# Mutating a nanobody against a gammaproteobacterial phosphatase

The target is a phosphatase from Gammaproteobacteria, possibly one domain of a larger protein. The site spans several loops and adjoining helices, with a mix of aromatic, small and charged residues.

Target sequence: MSARIEDSFNFRRVSPQLTTSGVVGAERLASLAEQGYRAVINLLPDSSEQAVAGEAQLVLQQGLTYHHLAVDFAQPSVADYERFCTLMDELGKARVHVHCAANYRVTAFYACYAKQRGLWSAEQAKAFIHDVWAPQGYPGWQAWFEALNEQVLIA

Starting nanobody: QVQLQESGGGLEQPGGSLRLSCATSGVILSDYNTGWYRQAPGKQRELVATFASDGSRYYADFVEGRFTISRDNAKNTVYLQMNGLRPEDTAVYYCHAELFDFRRDYAYPYWGQGTQVTVSS

This is the structural model for those sequences.
Amino acid sequence: MSARIEDSFNFRRVSPQLTTSGVVGAERLASLAEQGYRAVINLLPDSSEQAVAGEAQLVLQQGLTYHHLAVDFAQPSVADYERFCTLMDELGKARVHVHCAANYRVTAFYACYAKQRGLWSAEQAKAFIHDVWAPQGYPGWQAWFEALNEQVLIA
Amino acid sequence: QVQLQESGGGLEQPGGSLRLSCATSGVILSDYNTGWYRQAPGKQRELVATFASDGSRYYADFVEGRFTISRDNAKNTVYLQMNGLRPEDTAVYYCHAELFDFRRDYAYPYWGQGTQVTVSS
């Protein structure tokens, strides 16, 4: 039995087409096509000790697309968020896995996206983040939510 | 070595109060983001409240103003004052602390062993 993506750190199933997590690991990454995935978005910088060497190749050799959008945890930027939104819009109905180290960056990014696209209420977006972590404890994230006019999600 | 030790749980009647304490050691508490989580049997662990290193606070919606988190840096202790207890508050309550490790790009959470809160129906 191939390693299952569902066993990835802090895994969350958003919909049949979208899953999120922290660290996946090389074995699980190599089995994504068998599970019907078409794309990976990776928010984890290559400088992280948690980064998988050769992750892009592991994903691409399965015929999937790979999108590396490194997000600095201490100082997340609005520009990174805007790039994330463009990628999400472009991927549409494809089955996608989005990951970082602990599902912190990813839950913040997707919650804002889902709220801004009308997919989720503020209450749903807030709950999705806080099921995983509390961004209120990180000044860079407080500033990021403020810059996006999404402070309600961490109030 | 970071250690967290909860106390103050117990059996209470609806409408009653409990004060949970989390004694910490091995940390400068003001540098950490701290909080309380709870887990009822058969349910996922859920965030109750946080006290960020900068002093800001967050409460889950189900708290509805009934609980107050506080921090005493001199005693290295985090508290959760729980008022207006309801049977649905029955759970094991866990103290939590974390500091982000930029080299590992990961926040290592530290957890206490938990303290049981039971509210009679």

None of these binders has been made or assayed, so all structures and outcomes are computed. Numbering runs sequentially along each chain, without an antibody scheme.

The starting nanobody lays CDR3 against target residues including Ser48, Phe73, Tyr104 and Arg105, while CDR1 and CDR2 meet the stretch around target Gly137. Each variant is built on, and compared with, the best design so far, called the reference. All mutations are in the binder.

## Ser56→Gly

Ser56 in CDR2 only grazes target Gln136. The predicted verdict on swapping it for glycine is inconsequential, and the reference stays. Gly56 makes no lasting contact, and the serine probably contributes little to begin with.

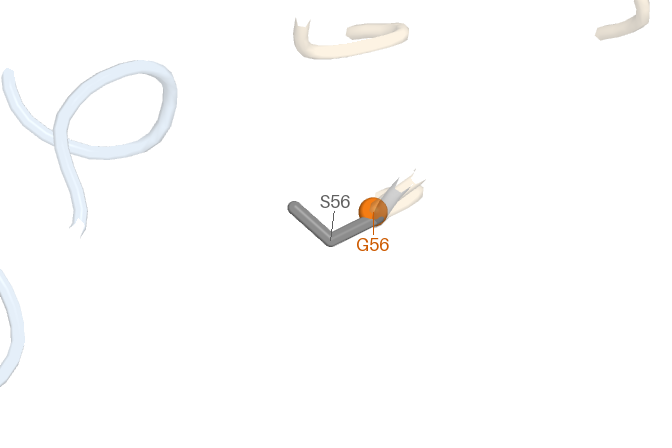
Binder Ser56→Gly, with the old residue in gray and the new in orange; target residues, blue in close-ups, are too distant to appear here. These views use one predicted model apiece and draw its polar contacts as dashes; some don't hold up in repeat predictions, and the text doesn't count them.

## Asn33→Ile

Asn33 in CDR1 rests against target Gly137 and hydrogen-bonds to its backbone. Isoleucine here seems favorable to predicted binding, and this variant becomes the reference.

Ile33 gives up the hydrogen bond but touches both Gly137 and Tyr138 of the target. Nearby, binder Ser53 gains a backbone hydrogen bond to target Gly137, although binder Leu47 leaves target His130. Nonpolar packing against the tyrosine plausibly outweighs the lost polar contact.

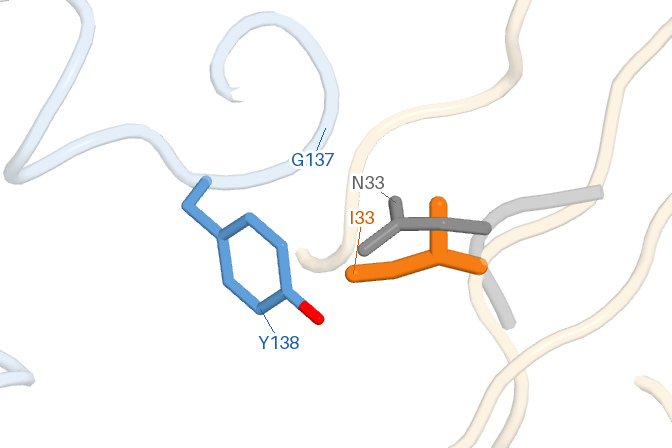
Binder Asn33→Ile beside target Gly137 and Tyr138.

## Ser53→Arg and Phe100→Tyr

Ser53 in CDR2 makes that backbone bond to target Gly137, and Phe100 in CDR3 sits against target Phe73 and Tyr138. With arginine and tyrosine in their places, the predicted interface is far worse than the reference's, and both are dropped.

No reliable pose emerges, so there are no new contacts to read. A bulky charge or a buried hydroxyl could each cause trouble, but this variant cannot separate them.

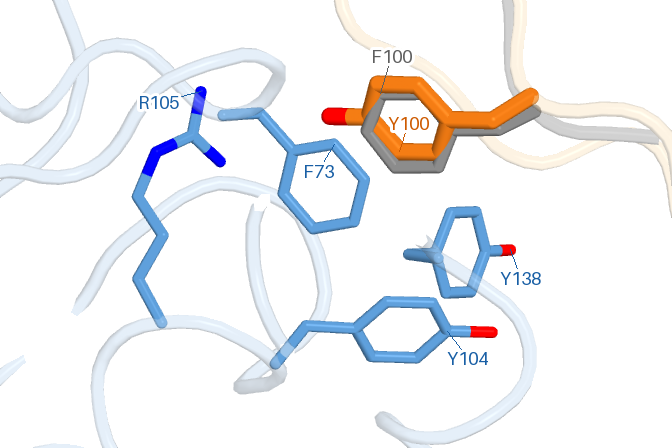
Binder Phe100→Tyr with target Phe73, Tyr104, Arg105 and Tyr138.

## Phe100→Trp

Phe100, still against target Phe73 and Tyr138, now changes alone to tryptophan. The computed verdict is beneficial, and Trp100 is carried forward.

The indole keeps both partners and also reaches target Tyr104. Its larger flat surface likely spans this aromatic cluster more completely than a single ring can.

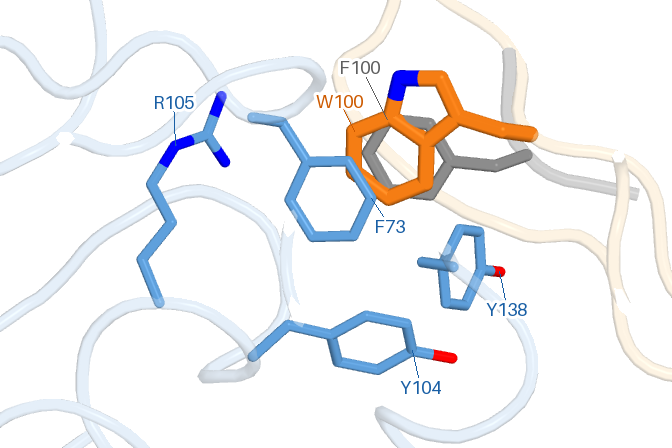
Binder Phe100→Trp with target Phe73, Tyr104, Arg105 and Tyr138.

## Ala107→Leu

Ala107 in CDR3 touches target Tyr104. Placed in the reference, leucine appears to favor modelled binding, so it stays.

Leu107 contacts target Ala102 as well as Tyr104, probably filling space that a methyl group leaves open. Other contacts shift too: binder Asp61 in the framework gains a salt bridge to target Lys126, while binder Ser53 loses its backbone bond. The benefit may therefore not be entirely local.

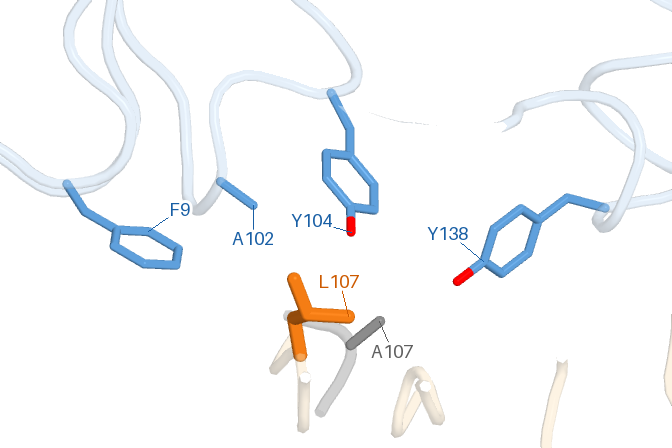
Binder Ala107→Leu among target Phe9, Ala102, Tyr104 and Tyr138.

## Phe102→Tyr

Phe102 in CDR3 lies against target Phe73, Ala74 and Tyr138. The tyrosine variant's interface is predicted to be better, making it the new reference.

Tyr102 keeps target Phe73 and Ala74, loses Tyr138 and shows no new hydrogen bond. The contacts do not explain the gain.

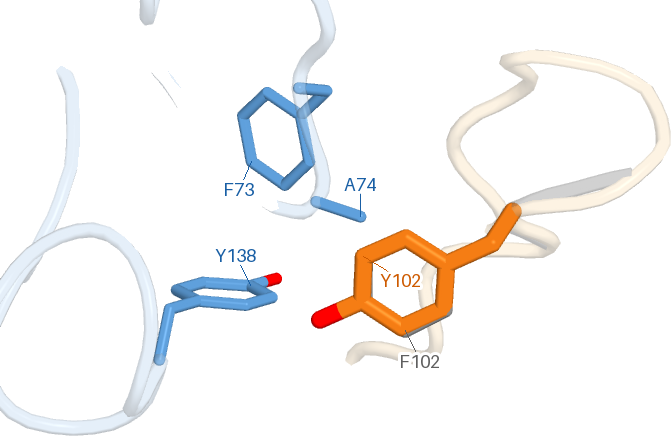
Binder Phe102→Tyr near target Phe73, Ala74 and Tyr138.

## Ser56→Ile

Ser56 has no persistent target partner in the current reference. Changing it to isoleucine is judged inconsequential for predicted binding, and serine remains.

Ile56 just brushes target Gln142. With glycine and isoleucine both making little difference, this position probably lies outside the working interface.

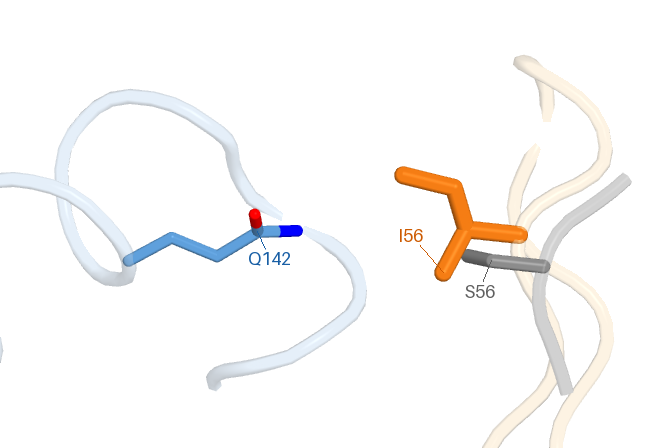
Binder Ser56→Ile near target Gln142.

## Trp100→Pro

Trp100 now nestles among target Phe73, Ala102, Tyr104 and Tyr138. Proline here looks strongly unfavorable to predicted binding, and tryptophan is retained.

The complex cannot be placed with confidence. Proline removes the aromatic surface and restricts the backbone, so both lost packing and a distorted CDR3 are plausible causes.

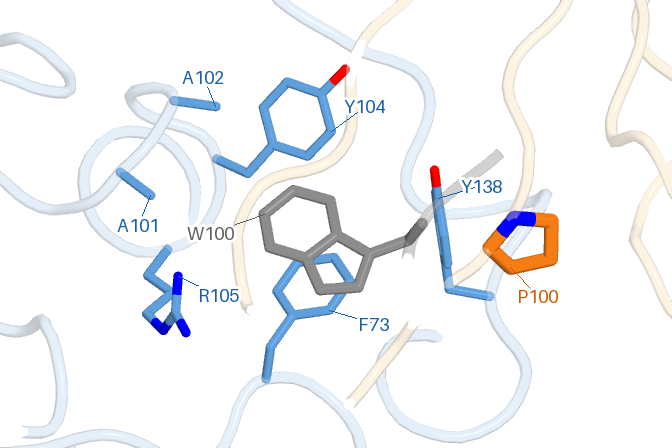
Binder Trp100→Pro with target residues including Phe73, Ala102, Tyr104 and Tyr138.

## Leu107→Met

Leu107, which leans on target Tyr104 in this reference, becomes methionine. The modelled interface comes out far worse, so leucine stays.

Met107 still touches target Tyr104, and the contacts alone do not account for so large a drop. One possibility is that a flexible, unbranched chain fits less snugly and costs more to hold still.

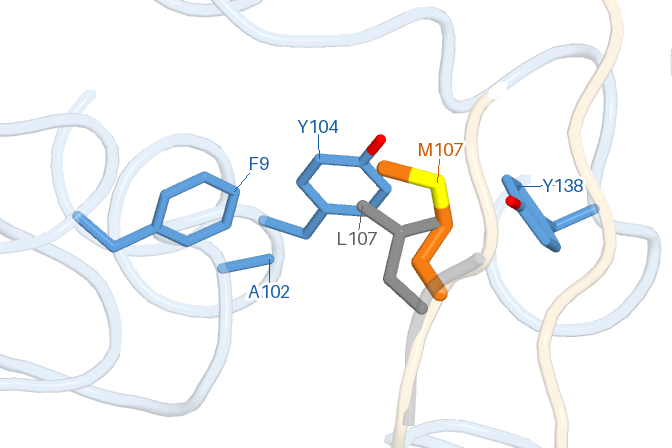
Binder Leu107→Met among target Phe9, Ala102, Tyr104 and Tyr138.

## Asp105→Gly

Asp105 in CDR3 hydrogen-bonds to target Ser48 and forms a salt bridge with target Arg105. The predicted verdict on glycine is severely detrimental, and the reference is unchanged.

This variant has no trustworthy pose. Removing the carboxylate eliminates both polar interactions, which likely anchor the loop, and glycine may add unwanted flexibility.

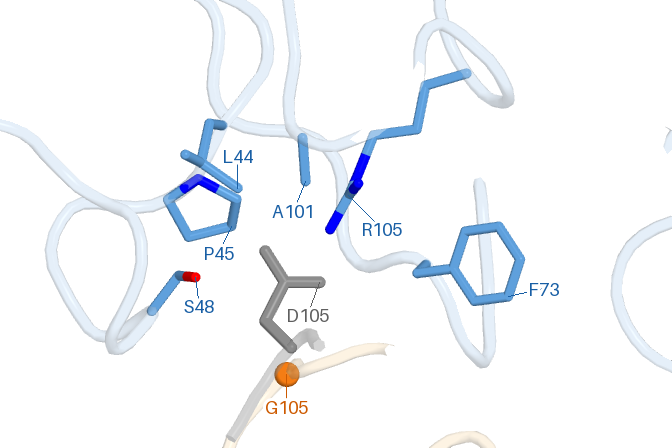
Binder Asp105→Gly with target residues including Leu44, Ser48 and Arg105.

## Tyr58→Asp and Leu107→Tyr

Tyr58 in CDR2 contacts target Gln136, and Leu107 contacts target Tyr104. Together, aspartate at 58 and tyrosine at 107 seem highly unfavorable to computed binding, and neither is kept.

Asp58 still touches target Gln136. Tyr107 reaches target Phe9, Ala102 and Tyr104, hydrogen-bonding to the last, but binder Trp100 loses target Tyr138. The bigger ring may disturb neighboring packing, or losing the ring at 58 may be costly. Either way, extra contacts at one residue do not guarantee a better design.

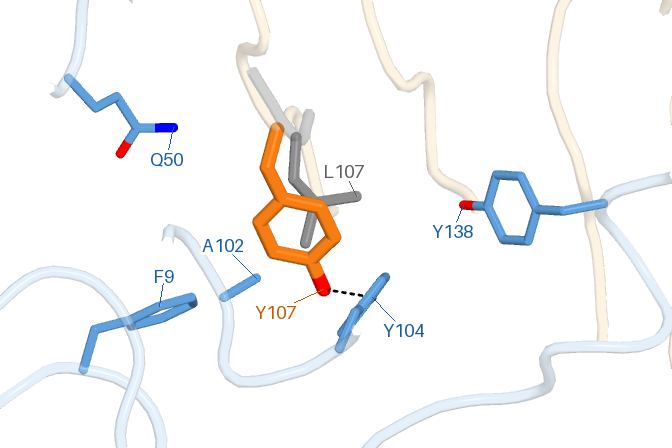
Binder Leu107→Tyr among target Phe9, Gln50, Ala102, Tyr104 and Tyr138.

## Leu107→Val

Leu107, against target Tyr104, is shortened to valine. The interface is expected to be worse than the reference's, and leucine remains.

Val107 keeps that contact, while binder Arg104 trades a backbone hydrogen bond with target Glu49 for one with Gln50. Valine branches closer to the backbone and probably fills the space less well.

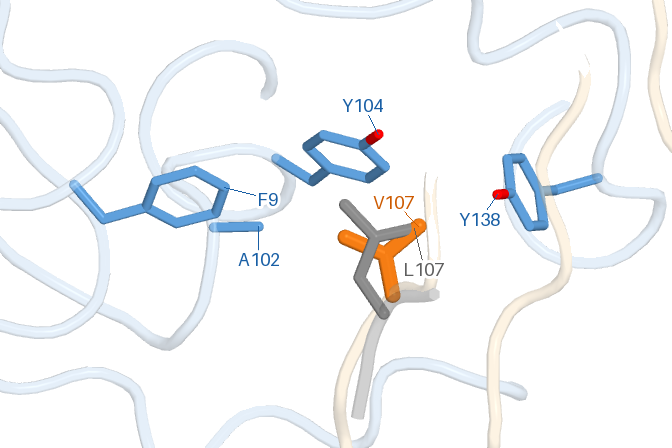
Binder Leu107→Val among target Phe9, Ala102, Tyr104 and Tyr138.

## Ser53→Thr and Pro109→Glu

Neither Ser53 in CDR2 nor Pro109 in CDR3 holds a stable target contact at this point. The computed verdict on threonine and glutamate together is beneficial, and both enter the reference.

Thr53 still has no regular partner, and Glu109 only skims target Phe9. These contacts do not explain the improvement. An effect on loop conformation is possible, but neither mutation can be credited alone.

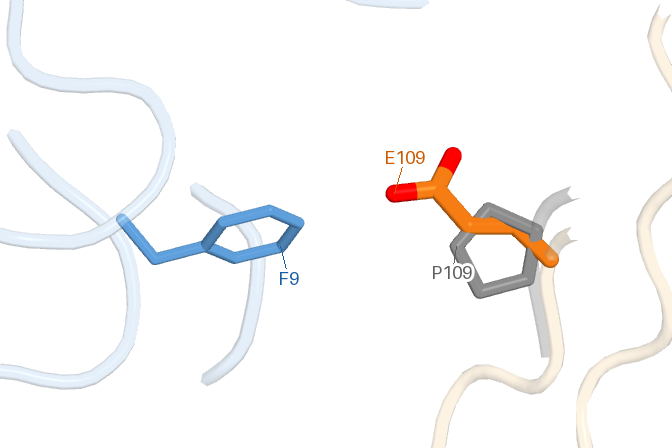
Binder Pro109→Glu near target Phe9.

## Thr50→Gly

Thr50 in CDR2 makes only glancing contact with target Ala134. Glycine seems inconsequential for predicted binding, so threonine stays.

Gly50 has no lasting partner. Binder Ala52 and Thr53 pick up target Gly137 and binder Gln44 bonds to target Asp131, while binder Tyr58 loses target His130 and Ala155. These shifts may roughly cancel.

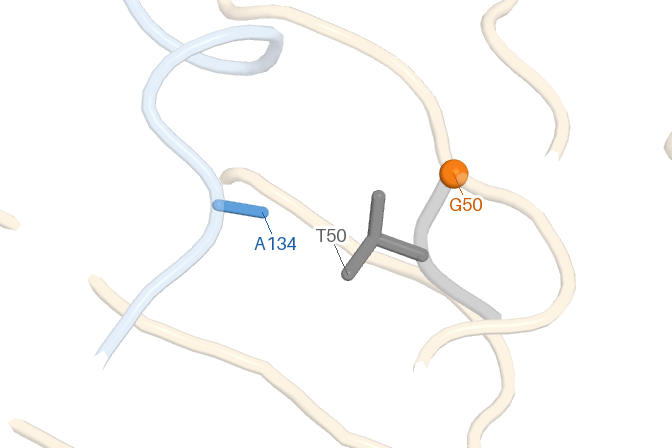
Binder Thr50→Gly near target Ala134.

## Leu107→Val alongside Thr53 and Glu109

In the updated reference, Leu107 touches target Phe9 as well as Tyr104. With valine there, the predicted interface is far worse, and the mutation is discarded.

Val107 reaches only target Tyr104. The lost Phe9 contact fits the idea that valine is too short, and may be why the penalty is larger in this background.

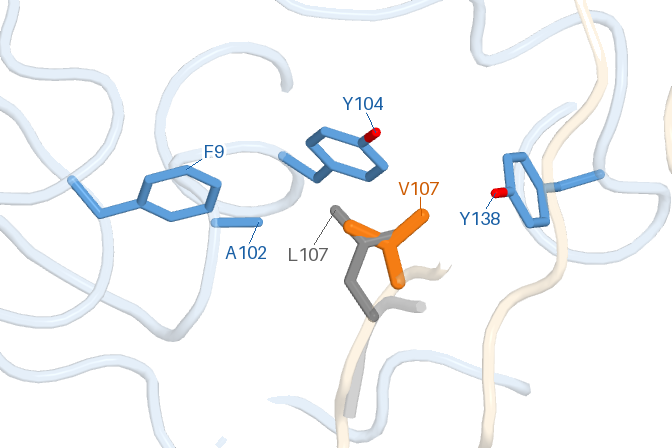
Binder Leu107→Val with target Phe9, Ala102, Tyr104 and Tyr138.

## Asp105→Leu

Asp105 still links target Ser48 and Arg105. Replacing it with leucine is predicted to be strongly detrimental, and aspartate is kept.

No dependable pose is found. Leucine has roughly aspartate's shape, but its side chain can form neither a hydrogen bond nor a salt bridge. Taken with the glycine result, this suggests that the carboxylate itself matters.

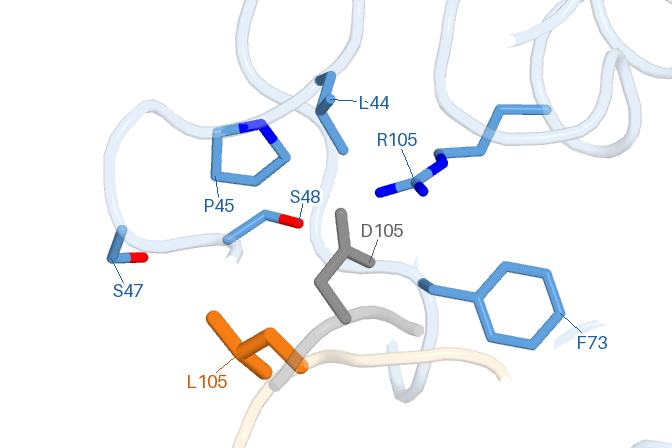
Binder Asp105→Leu with target residues including Leu44, Ser48 and Arg105.

## The resulting design and what the target wants

The best design overall carries Asn33→Ile, Ser53→Thr, Phe100→Trp, Phe102→Tyr, Ala107→Leu and Pro109→Glu. Its predicted binding is far better than the starting nanobody's, and its interface is modelled with confidence.

Final nanobody: QVQLQESGGGLEQPGGSLRLSCATSGVILSDYITGWYRQAPGKQRELVATFATDGSRYYADFVEGRFTISRDNAKNTVYLQMNGLRPEDTAVYYCHAELWDYRRDYLYEYWGQGTQVTVSS

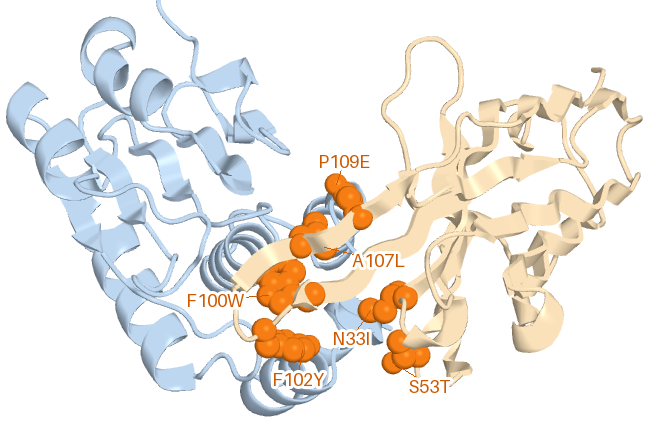
The final complex, with the target in pale blue, the binder in pale orange and side chains that differ from the start as orange spheres.

The predictions favor a CDR3 that combines fitted hydrophobic packing with a charged anchor. Binder position 100 does best with tryptophan, spread across target Phe73, Ala102, Tyr104 and Tyr138. Position 107 prefers leucine against target Phe9 and Tyr104, apparently for its shape as well as its size. Position 105 wants aspartate facing target Ser48 and Arg105.

Around that core, the predictions favor isoleucine at 33 against target Gly137 and Tyr138, and tyrosine at 102 against target Phe73 and Ala74. Binder Thr53 and Glu109 are supported only as a pair. Binder Glu98 hydrogen-bonds to target Tyr104 and Tyr138, and binder Arg104 and Asp61 form salt bridges with target Glu49 and Lys126 respectively, though no variant tests their importance.

The predictions argue against proline at 100, glycine or leucine at 105, and methionine or valine at 107. They also disfavor Arg53 with Tyr100, and Asp58 with Tyr107, without showing which partner is responsible. The substitutions tried at binder positions 50 and 56 make little predicted difference.